# Mutation-by-Mutation Analysis of a Nanobody Interface on a Stress-Response A/B Barrel Protein

The target was a stress-response A/B barrel domain-containing protein; the sequence used may be one domain of it. The binder was a nanobody, a single antibody domain. Both chains are numbered sequentially from their first residue, not by an antibody scheme.

Target sequence: MSGPIRHIVMWRLRGETPDERAAARSKVKTLFEGLRGRIDGLTHIEVGVDVSDVDYACDVVLFSEFTDHAALAAYATHPEHLRVREALGDLRIGRFQVDYPIKETGA

Starting binder sequence: EVQLVESGGGQVETGGSLRLSCQASGSTSSIGLMAWFRQRPGKEREFVATIIIRSGATTYGSSVKGRFTISRDNAKSTVYLQMNSLKPEDTAVYYCYAELQLGDSWGQGTQVTVSS

Here is the predicted structure of the unmutated complex.
């Protein structure tokens, strides 16, 4: 039972000053969106940056879609994704995640 | 910090079986999933199998589905890969992987060689 899946991850990021937080947000966005077109089975990717600025908000959200569960599982160690993880180091200090199947629409 | 140690690799004839083990130590409560990957000669590392630690749910790569089984023993912080009906194309270095809440960890790998 394998169909398209949406992978959503929200992170809180390290940063003591507003400039450090803004740089962290931009770095995550640039690195993850740079995976577009480089990973088989990754059909959509974007990183949203929080504009609410409430104390309980995460800094960014990864919004991604994969052709199936196997593609999502293989993504974890894809060489391009590993480069992103290495470049981020310890920048991510909180993580919340939901993966859910994408329902067929139309037809 | 999580450390992963694989064992159980070796040589086996076509059609044979091997069982790999990967023991995790350190902050093992932070592990969300564990997986096996392999790197065949001249190829990039590829997904073999994964298991979600809390639920036990498994996923397999298409080339091993029906022949390989991933399982866990949470009390020992260990996952296993039972490999049956082995073929020469299964020859690879097999790596244990753990995805943590805030990072990941890799084992050093164990060689599996399947002879004709």

The site on the target combined helical residues (A73, A76, T77, L82, R85), strand residues (I93, G94, R95) and loop residues (R14, G89, D90, R92). It therefore offered small non-polar patches among several positive arginines, with one acidic residue, D90.

In the starting model, the binder's framework residues F37, F47 and W106 packed against the helical part, F47 on A74 and the other two on T77. Its third loop, CDR3, supplied the rest: Y97 and L102 made packing contacts, while E99 and D104 formed salt bridges with target arginines.

All structures here were modelled, and every shift in binding was a computed forecast, not a laboratory result. Each round mutated the best design so far, called the baseline.

## 1. L102→P and G103→L

Both mutations fell in CDR3. Binder L102 packed on target I93 and G94, while G103 had no steady contact with the target.

Logged L102→P with G103→L. Predicted affinity for the target: much worsened. The baseline stayed as it was.

Neither new residue could be placed reliably, so no replacement contacts can be described. Proline restricts the backbone and leucine adds bulk where glycine had none; together they may have disturbed the loop, but the round could not separate them.

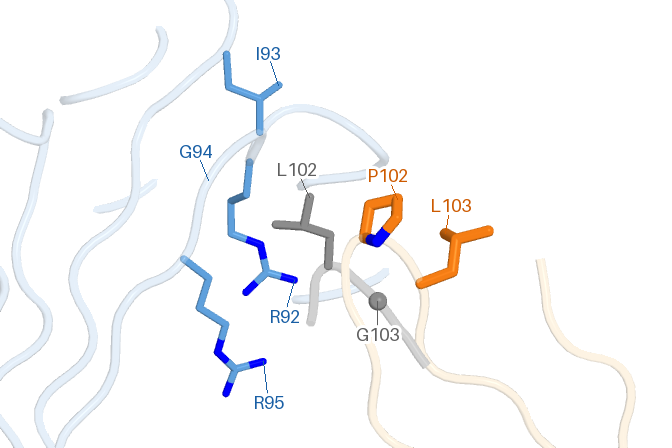
L102→P and G103→L laid onto the earlier design's pose, with the old side chains in gray, the new ones in orange and target residues R92, I93, G94 and R95 in blue. The close-ups each come from a single predicted structure, whose polar contacts are dashed; the discussion ignores those that don't recur across predictions.

## 2. Y97→W and E99→M

These CDR3 residues faced the helical side of the site. Binder Y97 packed on T77 and hydrogen-bonded to R85; E99 formed salt bridges with R85 and R95.

The upshot for the Y97→W, E99→M variant: it was predicted to bind the target better. Both mutations entered the baseline.

W97 packed on T77 and L82, and M99 on A76 and R85. The backbone of G103 also gained a hydrogen bond to R85. A plausible reading is that wider non-polar contact outweighed the lost polar links, though the two mutations were not tested apart.

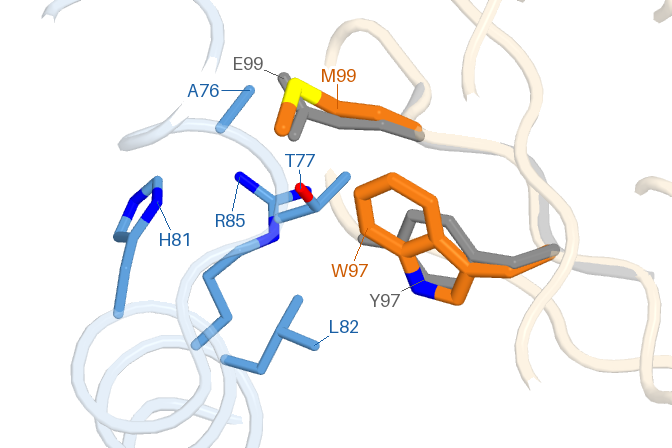
Y97→W and E99→M, with the old binder laid onto the new pose and target residues A76, T77, H81, L82 and R85 shown.

## 3. L100→M, Q101→I and L102→P

Three neighbouring CDR3 residues changed. L100 only grazed R85 and R95. The Q101 side chain packed on R95 and hydrogen-bonded to its backbone, and L102 packed on R92, I93 and G94.

Where L100→M, Q101→I and L102→P were made together, this binder's predicted affinity climbed. All three were carried forward.

I101 now packed on R92, I93 and R95, P102 on D90 and I93, and M100 still made only light contact with R85. W97 lost its packing on T77, and G103 its backbone hydrogen bond. The non-polar I101 probably suited the surface around I93, but credit belongs to the set. Proline at 102 was evidently tolerable in this company.

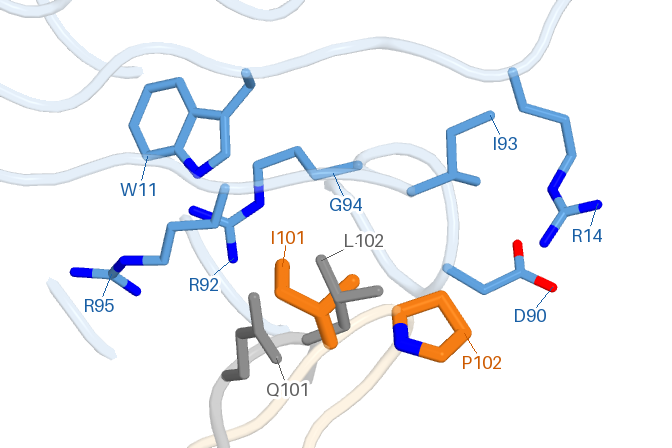
L102→P and Q101→I, with target residues W11, R14, D90, R92, I93, G94 and R95 shown.

## 4. P102→S and D104→E

Binder P102 packed on D90 and I93, while D104 held a salt bridge with R85.

Relative to the baseline, P102→S with D104→E made the design a much poorer predicted binder of the target. Neither mutation was kept.

The model gave no trustworthy placement for S102 or E104. Glutamate keeps aspartate's charge but is longer, and serine is smaller and more polar than proline; either difference could have mattered.

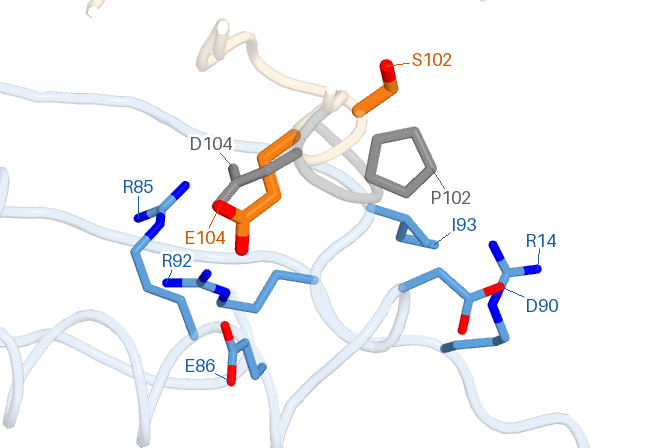
P102→S and D104→E laid onto the earlier design's pose, with target residues R14, R85, E86, D90, R92 and I93 shown.

## 5. I101→T and D104→E

Binder I101 packed on R92, I93 and R95. D104 was again the salt-bridge partner of R85.

Logged I101→T with D104→E. Predicted affinity for the target: much worsened. The baseline was retained.

The positions of both new side chains remained uncertain. Threonine offers less non-polar surface than isoleucine, a possible cost at 101, but the accompanying change at 104 prevents a firm assignment.

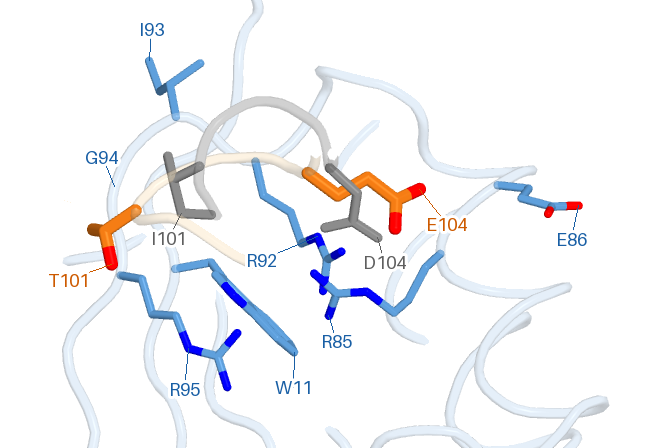
I101→T and D104→E laid onto the earlier design's pose, with target residues W11, R85, E86, R92, I93, G94 and R95 shown.

## 6. W97→G, P102→Q and D104→F

This round altered three contact residues: W97, packed on L82; P102, packed on D90 and I93; and D104, paired with R85.

The upshot for the W97→G, P102→Q, D104→F variant: it was predicted to bind the target much less well. None of the mutations was adopted.

No dependable contacts emerged for the replacements. Glycine removed the large aromatic side chain and phenylalanine removed the negative charge facing R85, so the combined loss is a reasonable explanation.

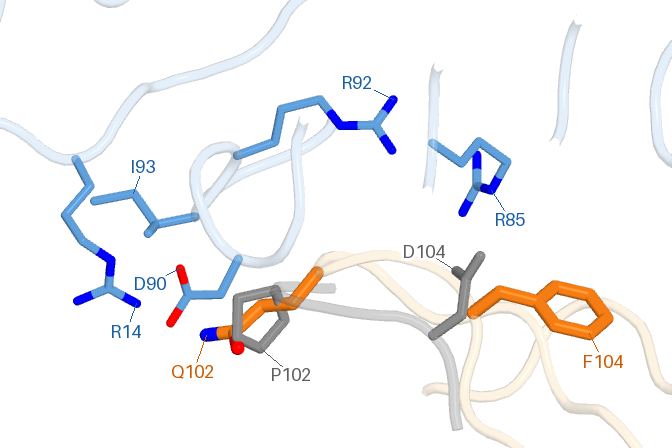
P102→Q and D104→F laid onto the earlier design's pose, with target residues R14, R85, D90, R92 and I93 shown.

## 7. T50→K and P102→K

T50, in the binder's CDR2, lightly touched T77. P102, in CDR3, packed on D90 and I93.

Where T50→K and P102→K were made, this binder's predicted affinity slipped badly. The previous sequence remained the baseline.

Neither lysine had a well-defined modelled position. Two added positive charges near an arginine-rich site were probably unfavorable, even with D90 close to position 102.

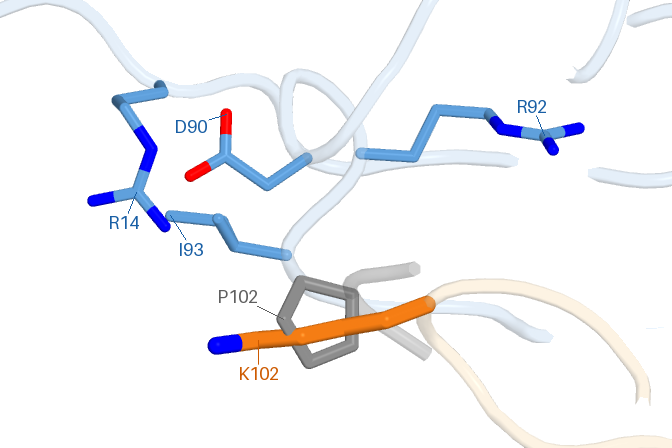
P102→K, with target residues R14, D90, R92 and I93 shown.

## 8. T50→I and I101→W

T50 made slight contact with T77, while I101 packed on R92, I93 and R95.

Relative to the baseline, T50→I with I101→W made the design a much poorer predicted binder of the target. Both mutations were dropped.

The model could not settle where I50 or W101 would sit. Both substitutions increased non-polar bulk, which may have exceeded the available room; which one did the harm is unresolved.

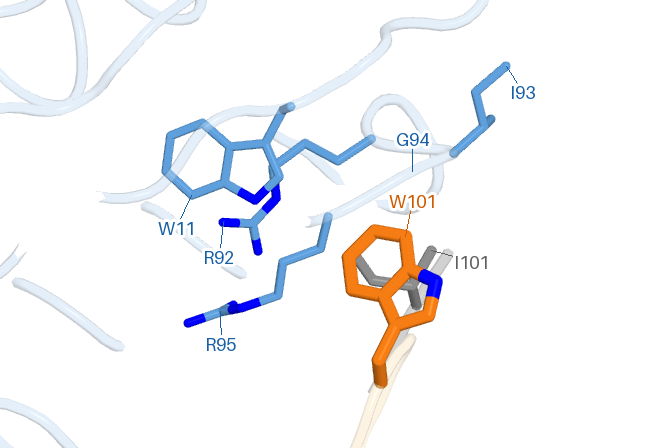
I101→W, with target residues W11, R92, I93, G94 and R95 shown.

## 9. W97→E and P102→T

Binder W97 packed on L82, and P102 on D90 and I93.

Logged W97→E with P102→T. Predicted affinity for the target: much worsened. The baseline did not change.

The binder's pose shifted. E97 formed a salt bridge with R85, and D104 gained one with R92, but T102 only skimmed R92 and I93. I101 gained a backbone-to-backbone hydrogen bond with R95 yet lost its packing on R92 and R95, and F37 lost T77. The new charge pairs apparently did not repay the lost packing.

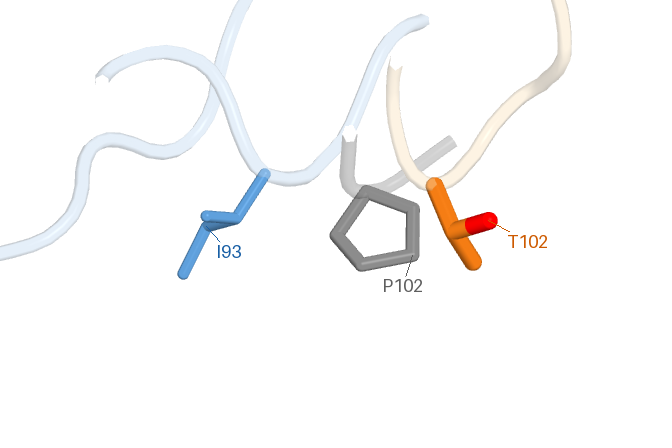
P102→T, with the old binder laid onto the new pose and target residue I93 shown.

## 10. A35→L and I101→Q

A35, in the binder's CDR1, lightly touched T77. I101 packed on R92, I93 and R95.

The upshot for the A35→L, I101→Q variant: it was predicted to bind the target much less well. The baseline kept A35 and I101.

Neither replacement could be located with confidence. Glutamine is more polar than isoleucine and leucine larger than alanine, so lost non-polar contact or crowding could have contributed.

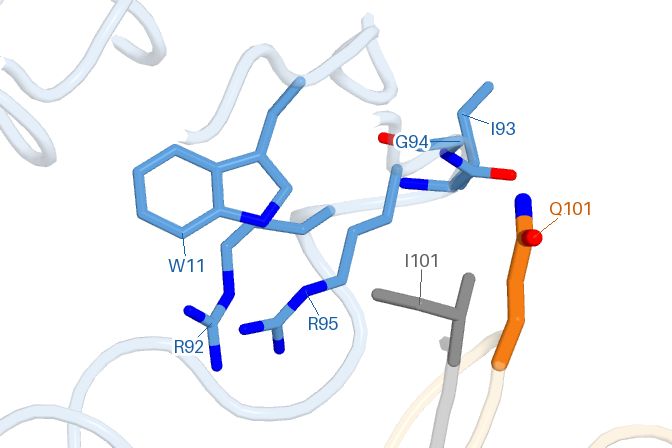
I101→Q laid onto the earlier design's pose, with target residues W11, R92, I93, G94 and R95 shown.

## 11. W97→Y, M99→F and G103→S

W97 packed on L82 and M99 on A76 and R85. G103 lay close to G89 and D90 with little contact.

Where W97→Y, M99→F and G103→S were made, this binder's predicted affinity slipped badly. All three were discarded.

The modelled interface was too uncertain to assign new contacts. Tyrosine and phenylalanine are both aromatic, so aromatic character alone was evidently not enough; the contacts do not show which change was responsible.

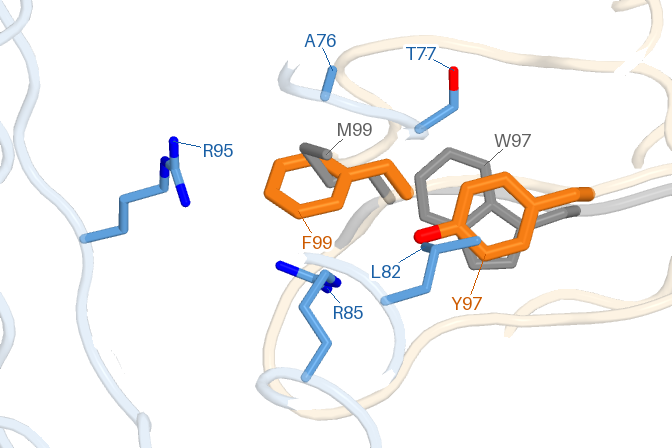
W97→Y and M99→F, with target residues A76, T77, L82, R85 and R95 shown.

## 12. I101→G and P102→Y

I101 packed on R92, I93 and R95, beside P102 on D90 and I93.

Relative to the baseline, I101→G with P102→Y made the design a much poorer predicted binder of the target. The earlier pair was retained.

Y102 packed on R92, I93, G94 and R95. The backbones of G101 and G103 hydrogen-bonded to R95 and R85, respectively. These gains do not explain the fall; losing the isoleucine side chain is one possible cause.

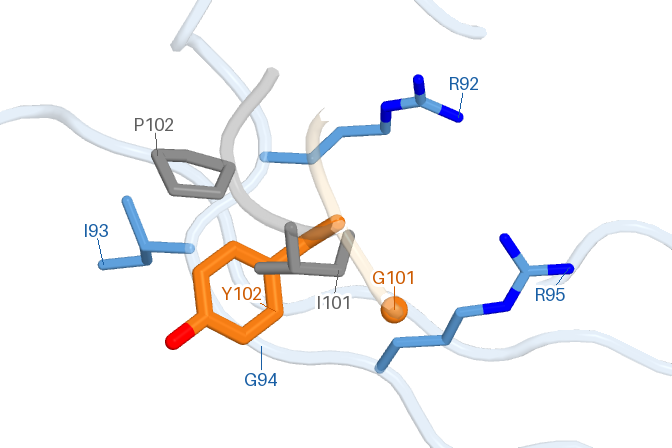
P102→Y and I101→G, with the old binder laid onto the new pose and target residues R92, I93, G94 and R95 shown.

## 13. T50→I and P102→A

T50 brushed T77 from CDR2, and P102 packed on D90 and I93 from CDR3.

Logged T50→I with P102→A. Predicted affinity for the target: much worsened. The baseline held.

No reliable placement was available for I50 or A102. Alanine is non-polar but smaller than proline, so reduced contact is possible; the bulkier residue at 50 is an equally open explanation.

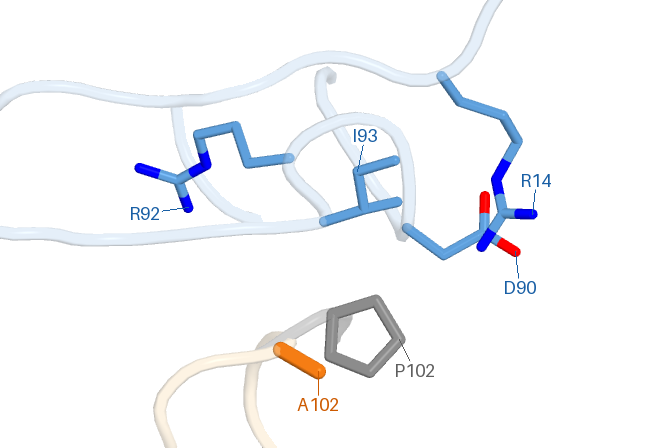
P102→A laid onto the earlier design's pose, with target residues R14, D90, R92 and I93 shown.

## 14. M100→L and P102→Y

M100 made only marginal contact with R85, whereas P102 packed on D90 and I93.

The upshot for the M100→L, P102→Y variant: it was predicted to bind the target much less well. M100 and P102 stayed in the baseline.

L100 grazed R85 and R95, and Y102 packed on I93 and G94. G103 gained a backbone hydrogen bond to R85, and D104 added packing there, while I101 lost R92. The listed contacts do not account for so large a drop.

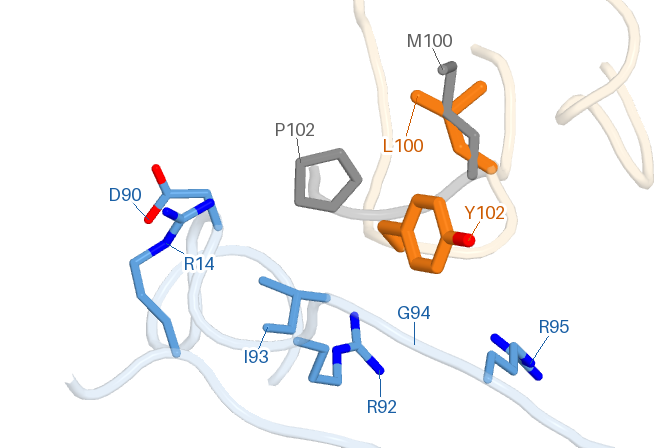
P102→Y and M100→L, with target residues R14, D90, R92, I93, G94 and R95 shown.

## 15. G103→E and D104→Y

G103 sat lightly against G89 and D90. D104 formed the salt bridge with R85.

Where G103→E and D104→Y were made, this binder's predicted affinity slipped badly. Neither entered the baseline.

Both new side chains lacked a credible modelled position. E103 placed negative charge near D90, while Y104 removed it opposite R85, a combination that was probably electrostatically unfavorable.

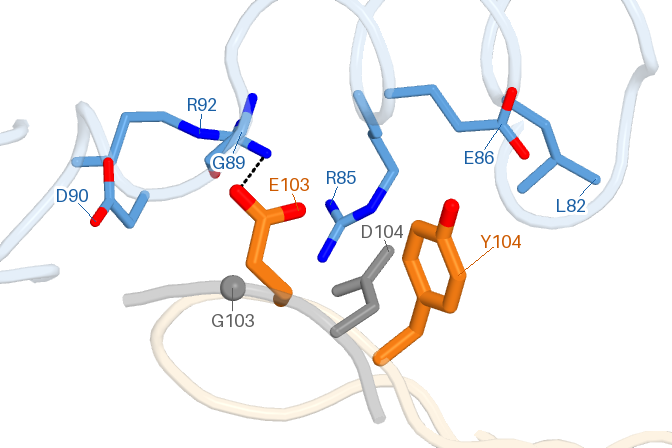
D104→Y and G103→E, with target residues L82, R85, E86, G89, D90 and R92 shown.

## 16. T50→S and G103→L

T50 lightly touched T77, and G103 made similarly slight contact with G89 and D90.

Relative to the baseline, T50→S with G103→L made the design a better predicted binder of the target. Both mutations were carried forward.

S50 kept its light touch on T77, whereas L103 packed on G89 and D90. I101 lost its packing on R92. The added leucine contact is the likelier source of the gain, although the mutations were not separated.

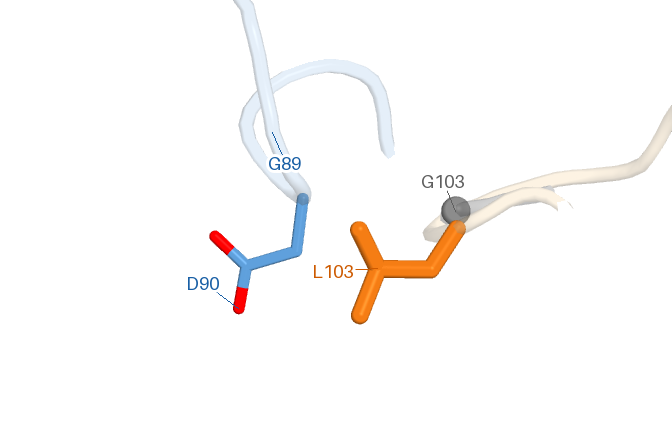
G103→L, with target residues G89 and D90 shown.

## 17. A35→D and L103→P

A35 lay lightly against T77, while the newly introduced L103 packed on G89 and D90.

Logged A35→D with L103→P. Predicted affinity for the target: much worsened. The baseline kept A35 and L103.

Neither replacement had a dependable modelled position. Aspartate brought charge to a small non-polar position, and proline replaced a flexible side chain with a rigid ring; either might have been harmful.

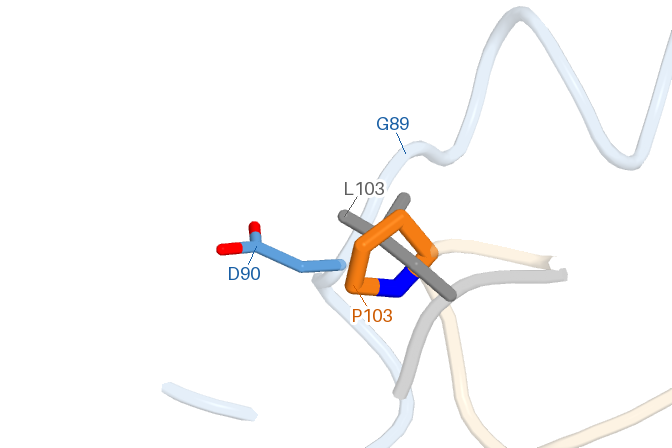
L103→P laid onto the earlier design's pose, with target residues G89 and D90 shown.

## 18. W97→Y, M99→E and M100→L

W97 packed on T77 and L82, M99 on A76 and R85, and M100 barely met R85.

The upshot for the W97→Y, M99→E, M100→L variant: it was predicted to bind the target less well. The baseline was left intact.

Y97 packed on L82 and hydrogen-bonded to R85; E99 packed on R85 and formed salt bridges with R85 and R95. The L100 backbone hydrogen-bonded to R85. I101 gained R92 and I93 but lost G94. Polar gains again accompanied weaker predicted binding, perhaps because non-polar contact with T77 and A76 was lost.

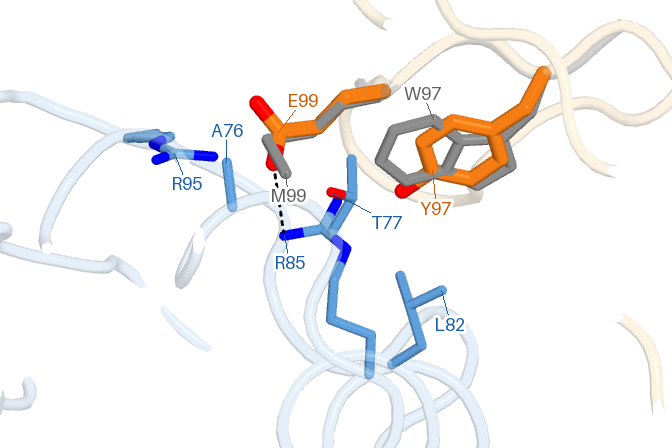
M99→E and W97→Y, with target residues A76, T77, L82, R85 and R95 shown.

## Overall best design

The design from round 16 remained the best, with predicted binding far better than the start. It combined T50→S, Y97→W, E99→M, L100→M, Q101→I, L102→P and G103→L.

Final binder sequence: EVQLVESGGGQVETGGSLRLSCQASGSTSSIGLMAWFRQRPGKEREFVASIIIRSGATTYGSSVKGRFTISRDNAKSTVYLQMNSLKPEDTAVYYCWAMMIPLDSWGQGTQVTVSS

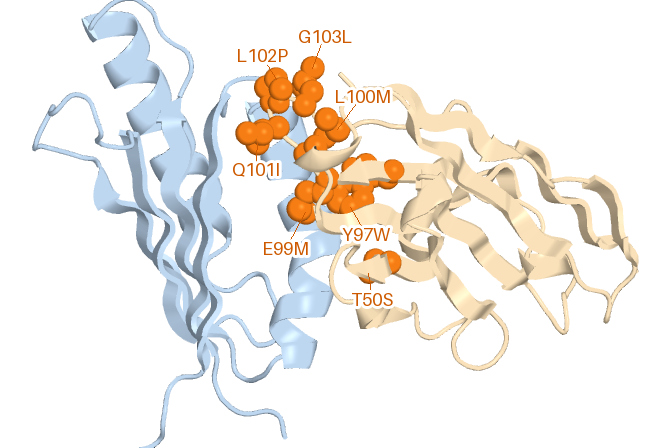
The whole final complex, with the target in pale blue, the binder in pale orange and the side chains that differ from the start as orange spheres.

## What this target wants from a binder

The predictions favored a largely non-polar CDR3 anchored by one acidic residue. At the helical side, W97 packed on T77 and L82, and M99 on A76 and R85, supported by framework F37 and F47. Replacing this pair with tyrosine and glutamate, alongside M100→L, was predicted to weaken binding despite new links to arginines.

Along the strand and loops, I101 met G94 and R95, P102 met D90, and L103 met G89 and D90. At 101, threonine, glutamine, glycine and tryptophan all appeared in losing combinations, favoring a medium-sized non-polar side chain. At 102, proline was the best choice found, but only in the right surroundings: it also appeared in the losing first round. Leucine at 103 was similarly context-dependent.

D104 should be kept for its salt bridge with R85; glutamate, phenylalanine and tyrosine all accompanied large predicted losses. Near T77, small residues at 35 and 50 are the cautious choice, since larger or charged replacements there never appeared in an improved design.

Most mutations were tested in combination, so these preferences are guides, not isolated effects. The predictions advise against trading well-packed non-polar contacts for extra polar links, or adding bulk or charge without clear room for it.